# Minibinder design review: YqcC-like domain-containing protein

The target was a YqcC-like domain-containing protein from Gammaproteobacteria.

Target sequence: MALLLLAAELRAAGCGNLFAARAGQPEVLDRMQAIYSEVADQLLQLEGELRRLELWQGEAPPAEALASTEPFCVDTLTLPQWLQFIFLPRMQMMIEQEVPLPRECGIAPIAEEFFKGRGGAAELVAILEAIDQRLQRG

Starting binder: QRRFRSLEERLRALLQFHMILEYVGMMATLRELIRRARREGDDELLEAAERLLRAVKEVAKDGDDKEAFAEIHREFIRFIRRYR

Structure prediction before any mutation:
């Protein structure tokens, strides 16, 4: 019940034109299933890379930090925390609800800048680039 | 075919992505508070959370309205600080 209502509300949030004119077409549904499967695999790769880099933490940040009014919680979270506690769970929820995903996320350049001068993060940035490219492909 | 976008286009896309993720988070949180309020018989929390969830849904219908998003997001944060 609550999950179906969430999906309807996410669709109403204007998640892109993929839903509007072509909803219900077999070809659109097949592409959505492919996007969900491929992005889900990429999200697993992202979690694995965060763990490999020892950036995955066991304790969640305080609720106040997660409730920042600033975009991407830039005032309260590091990028790895935002990826672990905001990006991953919310993307996973959208996939589980089978709602349209954003057409792009634009996070890879942010990650590239965050990890500048810090070795070992090239694969993490590449995963984020692949996610962004997959979302743009539709 | 990759295409270079203006800075304005890139910032708009990034902000839209941010707003989508925040709408998801607000609705999920409000639904959990509604479930808690029903379990505990907290009628004040229930009415307030249901009212806010309806408002978030209404704002989310026009996902490109940045001012409406900022306003509803601030209202949500004030609500959470009071009831969570």

Every structure and binding outcome described here came from computation, and none was measured in an experiment.

## Helix 1 and the target's Phe72 loop

Round 1 made R12E in binder helix 1, where Arg12 had no stable contact with the target. The mutation was predicted to be advantageous, and this variant replaced the starting binder as the reference. Glu12 made no stable contact either, although the binder shifted on the target, so direct contacts did not explain the gain.

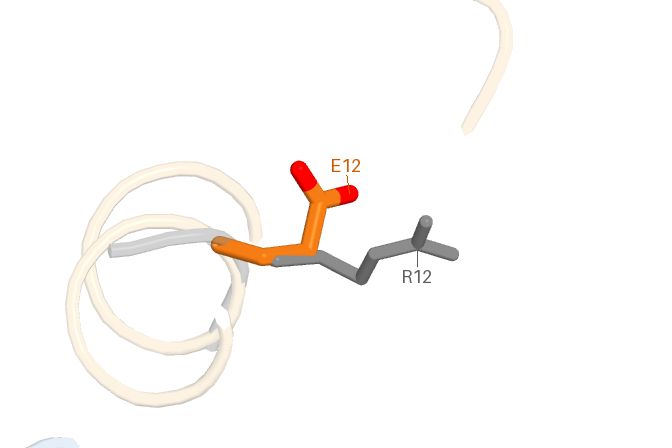
R12E, with the old side chain in gray and the new one in orange; target residues, blue in the close-ups, are too distant to appear here. Here and below, any dashes link polar atoms that lie close in one sampled model; the text follows the consensus of the predictions, so the two can differ.

Round 2 introduced H18Q at a helix 1 histidine that rested against the target's loop residues Pro71 and Phe72. It was predicted to be severely damaging, and His18 stayed. The binder moved, and Gln18 reached only Pro71. A flexible amide probably fitted these two rings less well than the flat imidazole did.

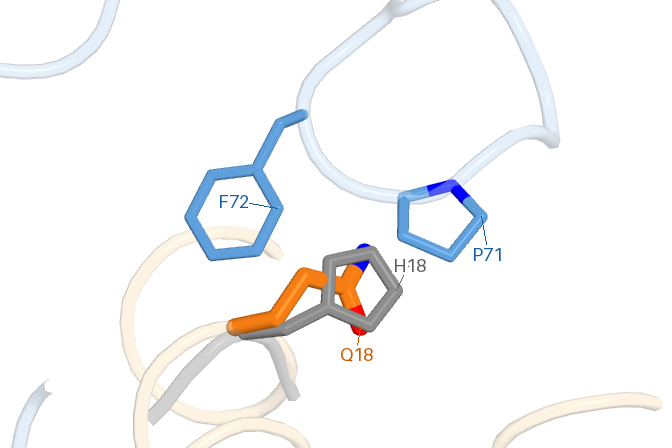
H18Q beside target Pro71 and Phe72, with the old binder overlaid on the new pose.

## The hydrophobic face of helix 1

In round 3, V24W replaced a helix 1 valine nestled against Arg90, Met93 and Met94 on a target helix. The prediction was strongly damaging, so Val24 was kept. The variant could not be placed reliably on the target, perhaps because an indole was too large for a space that suited valine.

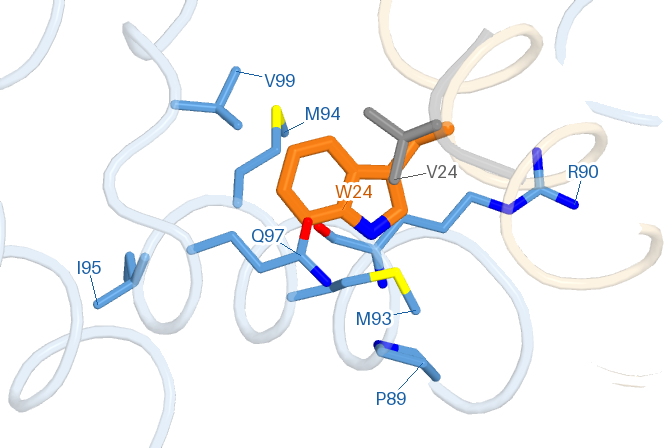
V24W superimposed on the reference pose, near target residues including Arg90, Met93 and Met94.

Binder Leu14, in helix 1, lay against target Phe72 and Gly106 before round 4 tested L14K. This was predicted to be highly damaging and was dropped. No dependable binding arrangement emerged. Burying a charged amine against a largely nonpolar patch was a likely cause.

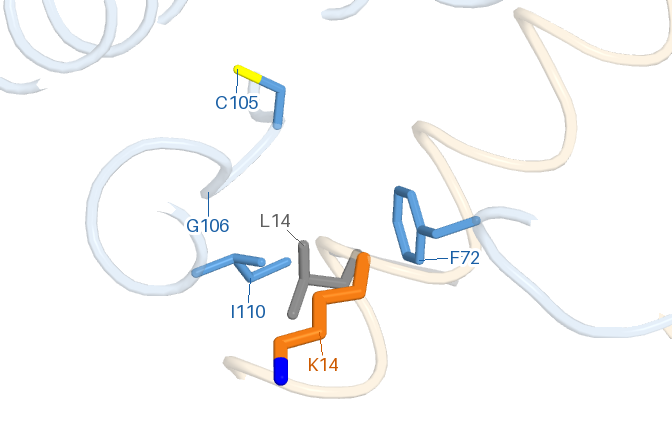
L14K placed on the reference pose, with target Phe72, Cys105, Gly106 and Ile110.

Round 5 tried G25W at a helix 1 glycine that only grazed target Arg90. Predicted to be very damaging, the mutation was discarded. The modelling gave no trustworthy complex, which suggested that there was too little room here for a bulky ring.

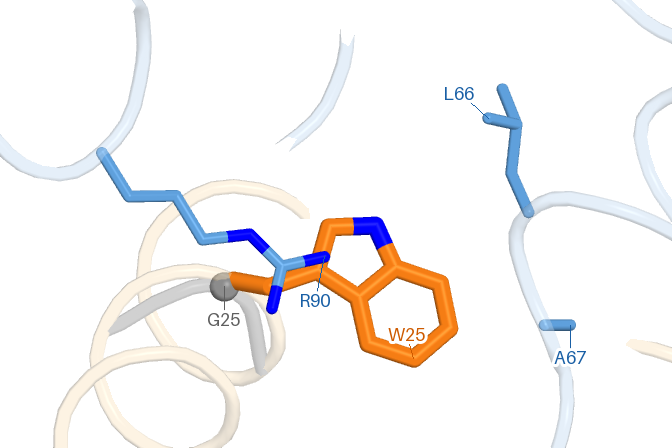
G25W overlaid on the reference pose, alongside target Leu66, Ala67 and Arg90.

## Helix 3 and the target's Thr69

Round 6 made H73Y in binder helix 3, where His73 leaned on target Thr69. The effect was predicted to be severely damaging, leaving the reference unchanged. Tyr73 contacted target Ser68 and Thr69 and formed a hydrogen bond to the Ser68 backbone, but the binder shifted and its Phe17 lost contact with target Phe72. Accommodating the longer ring may have cost more along helix 1 than the new bond returned.

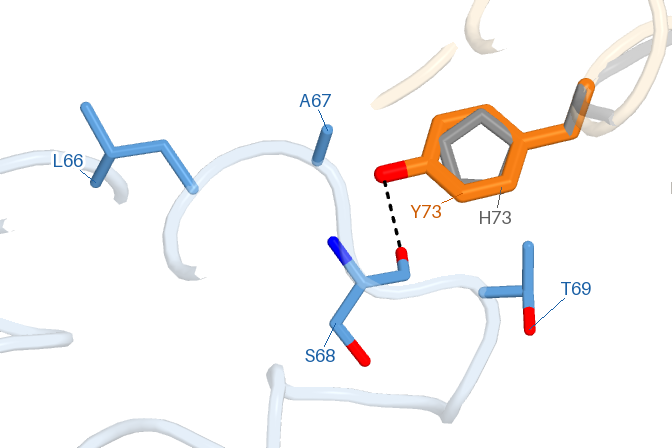
H73Y near target Leu66, Ala67, Ser68 and Thr69, with the old binder superimposed on the new pose.

## The middle of helix 1

Round 7 brought F17L to a helix 1 position surrounded by target Phe72, Trp82, Phe87, Pro102, Cys105 and Ile107. It was predicted to be advantageous and joined R12E in the reference. In a shifted pose, Leu17 retained Phe72, Pro102 and Cys105 but no longer reached the others. The smaller hydrophobic side chain may have let the helix settle more comfortably, though the contacts alone did not account for the improvement.

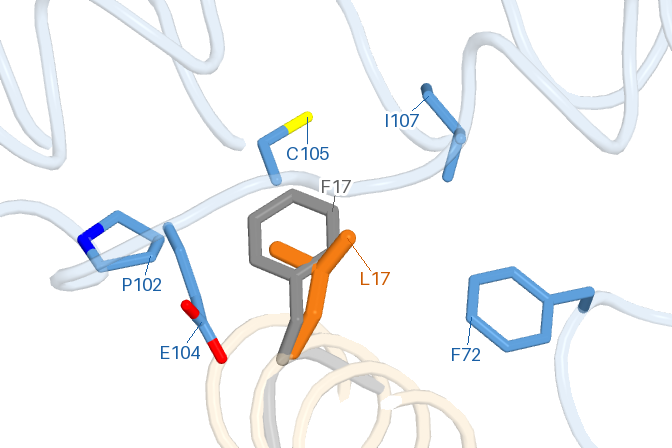
F17L among target Phe72, Pro102, Glu104, Cys105 and Ile107, with the old binder overlaid on the new pose.

Round 8 applied H18Q to the updated reference, in which binder His18 still met target Pro71 and Phe72. Again the prediction was strongly damaging, and histidine was retained. This time Gln18 touched both residues, while binder Leu17 exchanged its contact with target Phe72 for one with Ile107. Together, the two rounds suggested that the histidine ring offered a quality of fit that glutamine could not match, even with the same neighbors.

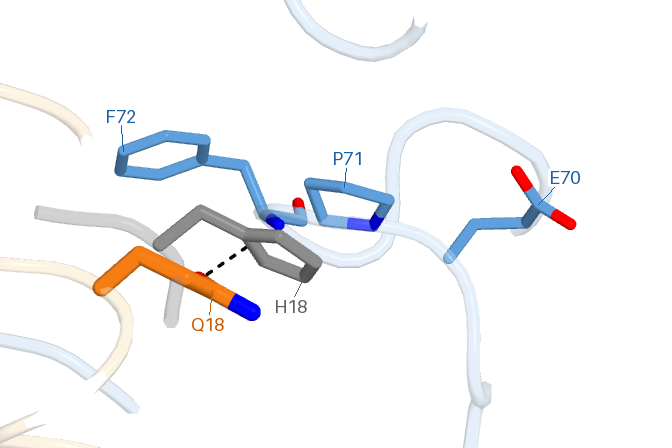
H18Q next to target Glu70, Pro71 and Phe72.

## Helices 2 and 3

In round 9, A48E changed an alanine in binder helix 2 that had no lasting contact with the target. It was predicted to be tolerated, with essentially no change, and was not carried forward. The pose shifted, but Glu48 also found no steady partner, probably because it lay outside the interface.

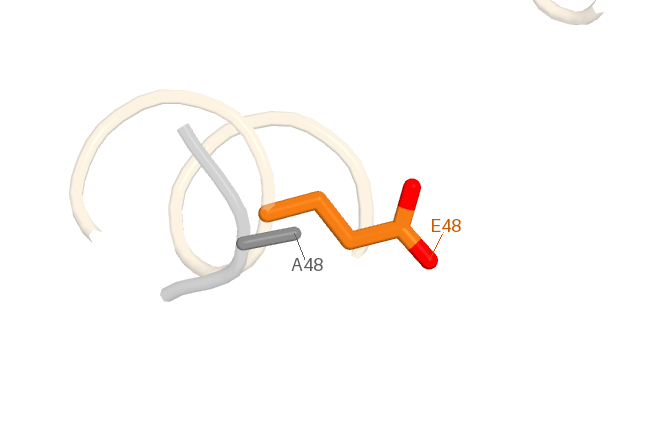
A48E, with no target residue near enough to be shown.

Round 10 tested I77M in binder helix 3, where Ile77 sat against target Ala67 and Thr69. This mutation was predicted to be damaging, and isoleucine remained. Met77 only brushed the same residues. The compact, branched isoleucine seemed to fill this spot better than a slender, flexible methionine.

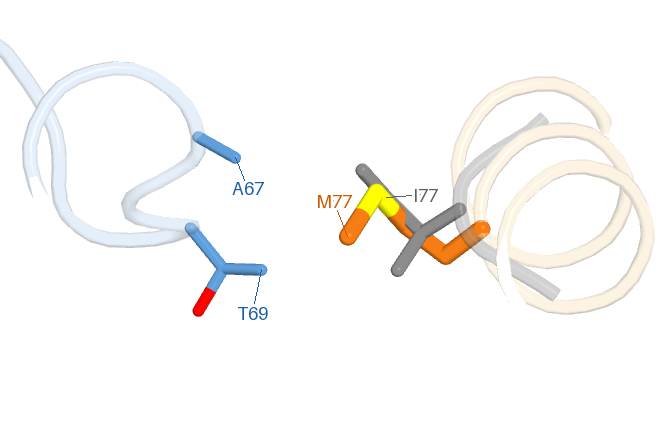
I77M by target Ala67 and Thr69, with the old binder placed on the new pose.

## The salt bridges to Arg90 and Glu104

Glu22 in binder helix 1 formed a salt bridge with target Arg90, and round 11 altered it with E22N. The result was predicted to be highly damaging, so it was set aside. Asn22 made only glancing contact with Arg90, while binder Leu17 picked up target Ile107. Losing the negative charge was the likely cost, and the extra contact did not offset it.

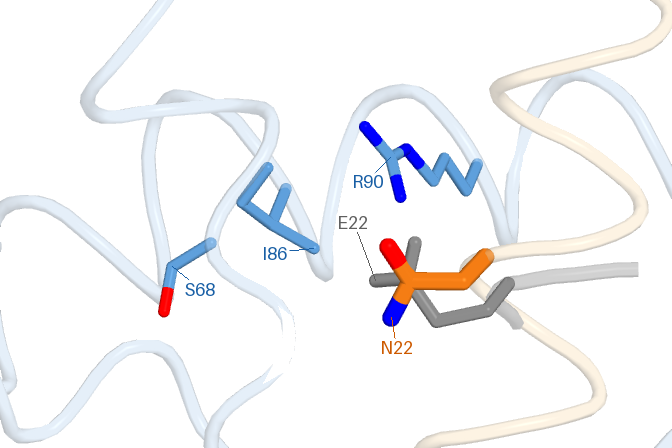
E22N with target Ser68, Ile86 and Arg90.

Round 12 made R5E in the loop before binder helix 1, where Arg5 formed a salt bridge with target Glu104. The reversal was predicted to be damaging and was not adopted. Glu5 lay close to Glu104, presumably turning attraction into repulsion. The penalty was smaller than for E22N, possibly because a loop could adjust more easily than a helix.

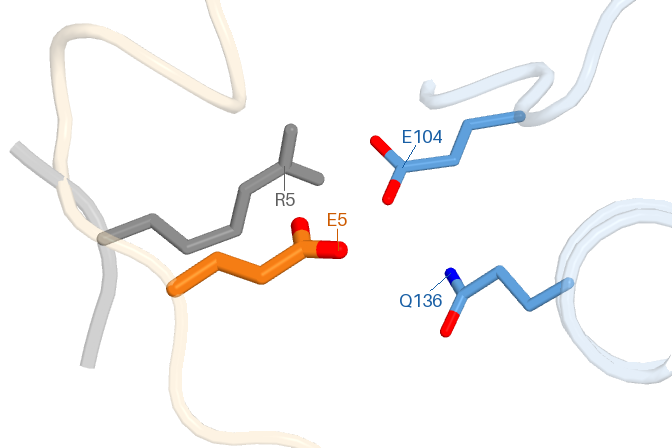
R5E near target Glu104 and Gln136, with the old binder overlaid on the new pose.

Round 13 returned to binder Glu22, the partner of target Arg90, with E22L. A severely damaging effect was predicted, and the reference stood. The variant had no reliable placement on the target. Leucine generally suits helices but cannot form a salt bridge, which again pointed to the missing carboxylate.

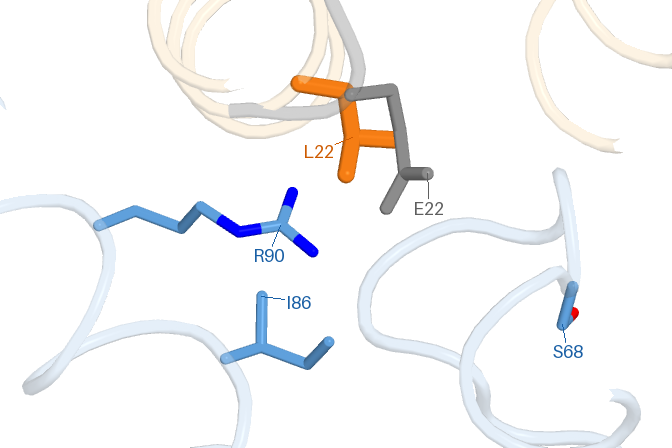
E22L alongside target Ser68, Ile86 and Arg90.

## The loop between helices 2 and 3

Round 14 introduced G63K at a binder loop glycine with no persistent target contact. The mutation was predicted to be tolerated, about level with the reference, which kept Gly63. Although the binder moved, Lys63 did not engage the target steadily, so the added charge probably had little to act on.

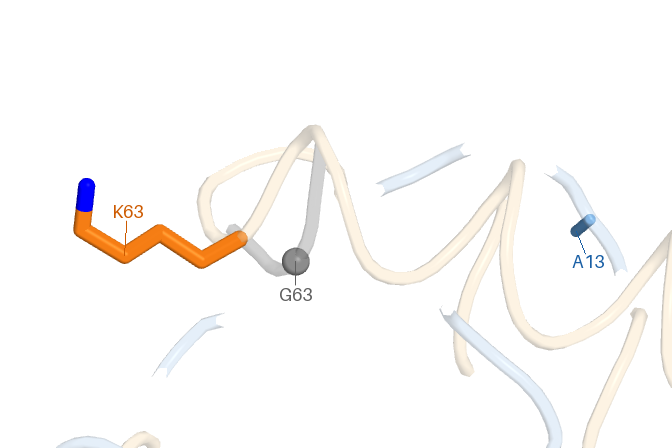
G63K with target Ala13.

## Helix 1 against the target's Arg90 helix

In round 15, L21Y replaced a helix 1 leucine that fitted against target Trp82, Arg90 and Met91 and made a backbone hydrogen bond to Arg90. It was predicted to be strongly damaging, and Leu21 was kept. No credible bound structure was obtained. Tyrosine's rigid ring and polar hydroxyl may both have been hard to bury in this mostly hydrophobic site.

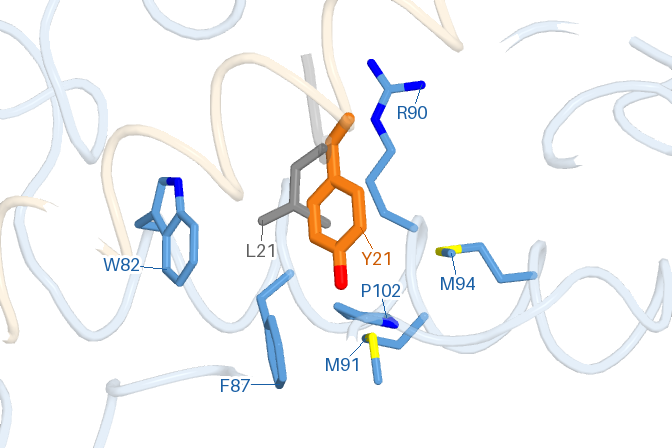
L21Y among target Trp82, Phe87, Arg90, Met91, Met94 and Pro102.

Round 16 tested E22R at the binder glutamate paired with target Arg90. Here the prediction was very damaging, and Glu22 stayed. The binder could not be positioned with confidence. Arginine removed the acidic partner of Arg90, as asparagine and leucine had, and probably added repulsion as well.

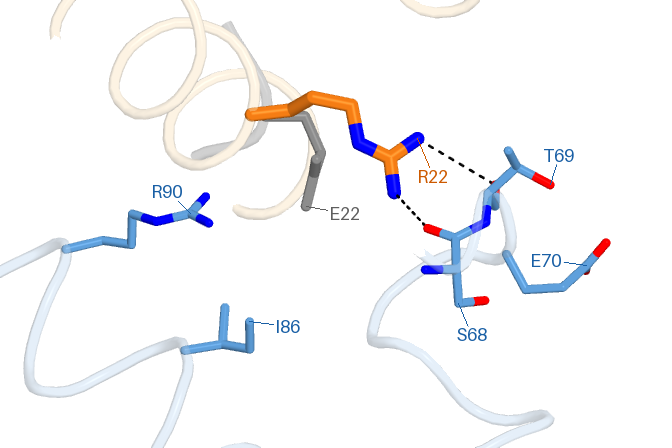
E22R near target Ser68, Thr69, Glu70, Ile86 and Arg90.

## The interface as a whole

The best design carried R12E and F17L. Together they were predicted to be highly advantageous relative to the starting binder, and the interface was modelled with confidence.

Final binder: QRRFRSLEERLEALLQLHMILEYVGMMATLRELIRRARREGDDELLEAAERLLRAVKEVAKDGDDKEAFAEIHREFIRFIRRYR

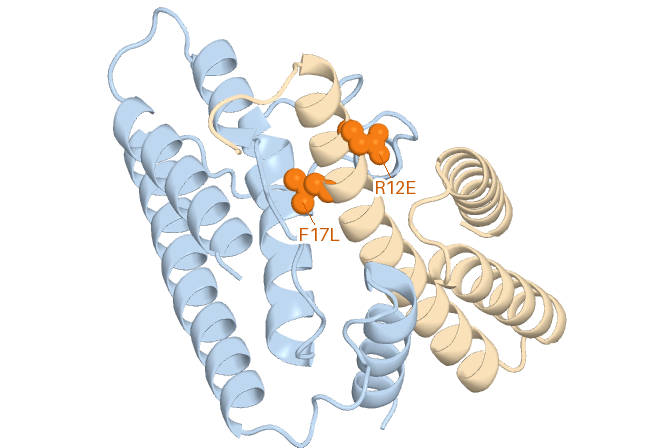
The final complex, with the target in pale blue, the binder in pale orange and the R12E and F17L side chains as orange spheres.

The predictions favored an interface carried mainly by small and medium hydrophobic side chains on binder helix 1. Leu14 met target Phe72 and Ile110, Leu17 met Phe72, Pro102 and Cys105, and Leu21 met Trp82, Arg90 and Met91. Val24 covered target Arg90, Met93 and Met94. Binder Ala13, Ile20 and Ala28 also made contact but were never varied.

Around this face, the predictions favored histidine at binder position 18 against target Pro71 and Phe72, glutamate at 22 opposite target Arg90 and, less strongly, arginine at 5 opposite target Glu104. On helix 3, His73 and Ile77 suited the surface around target Thr69 better than the replacement tried for each. Glutamate was preferred to arginine at binder position 12 for no evident structural reason, while positions 48 and 63 each accepted a charge without benefit.

The predictions argued against large aromatics at binder positions 21, 24 and 25, lysine at 14, and giving up either salt bridge or the His18 ring. They favored a helix with complementary charges and moderately sized nonpolar side chains, including leucine over phenylalanine at 17, even though the larger residue touched more of the target.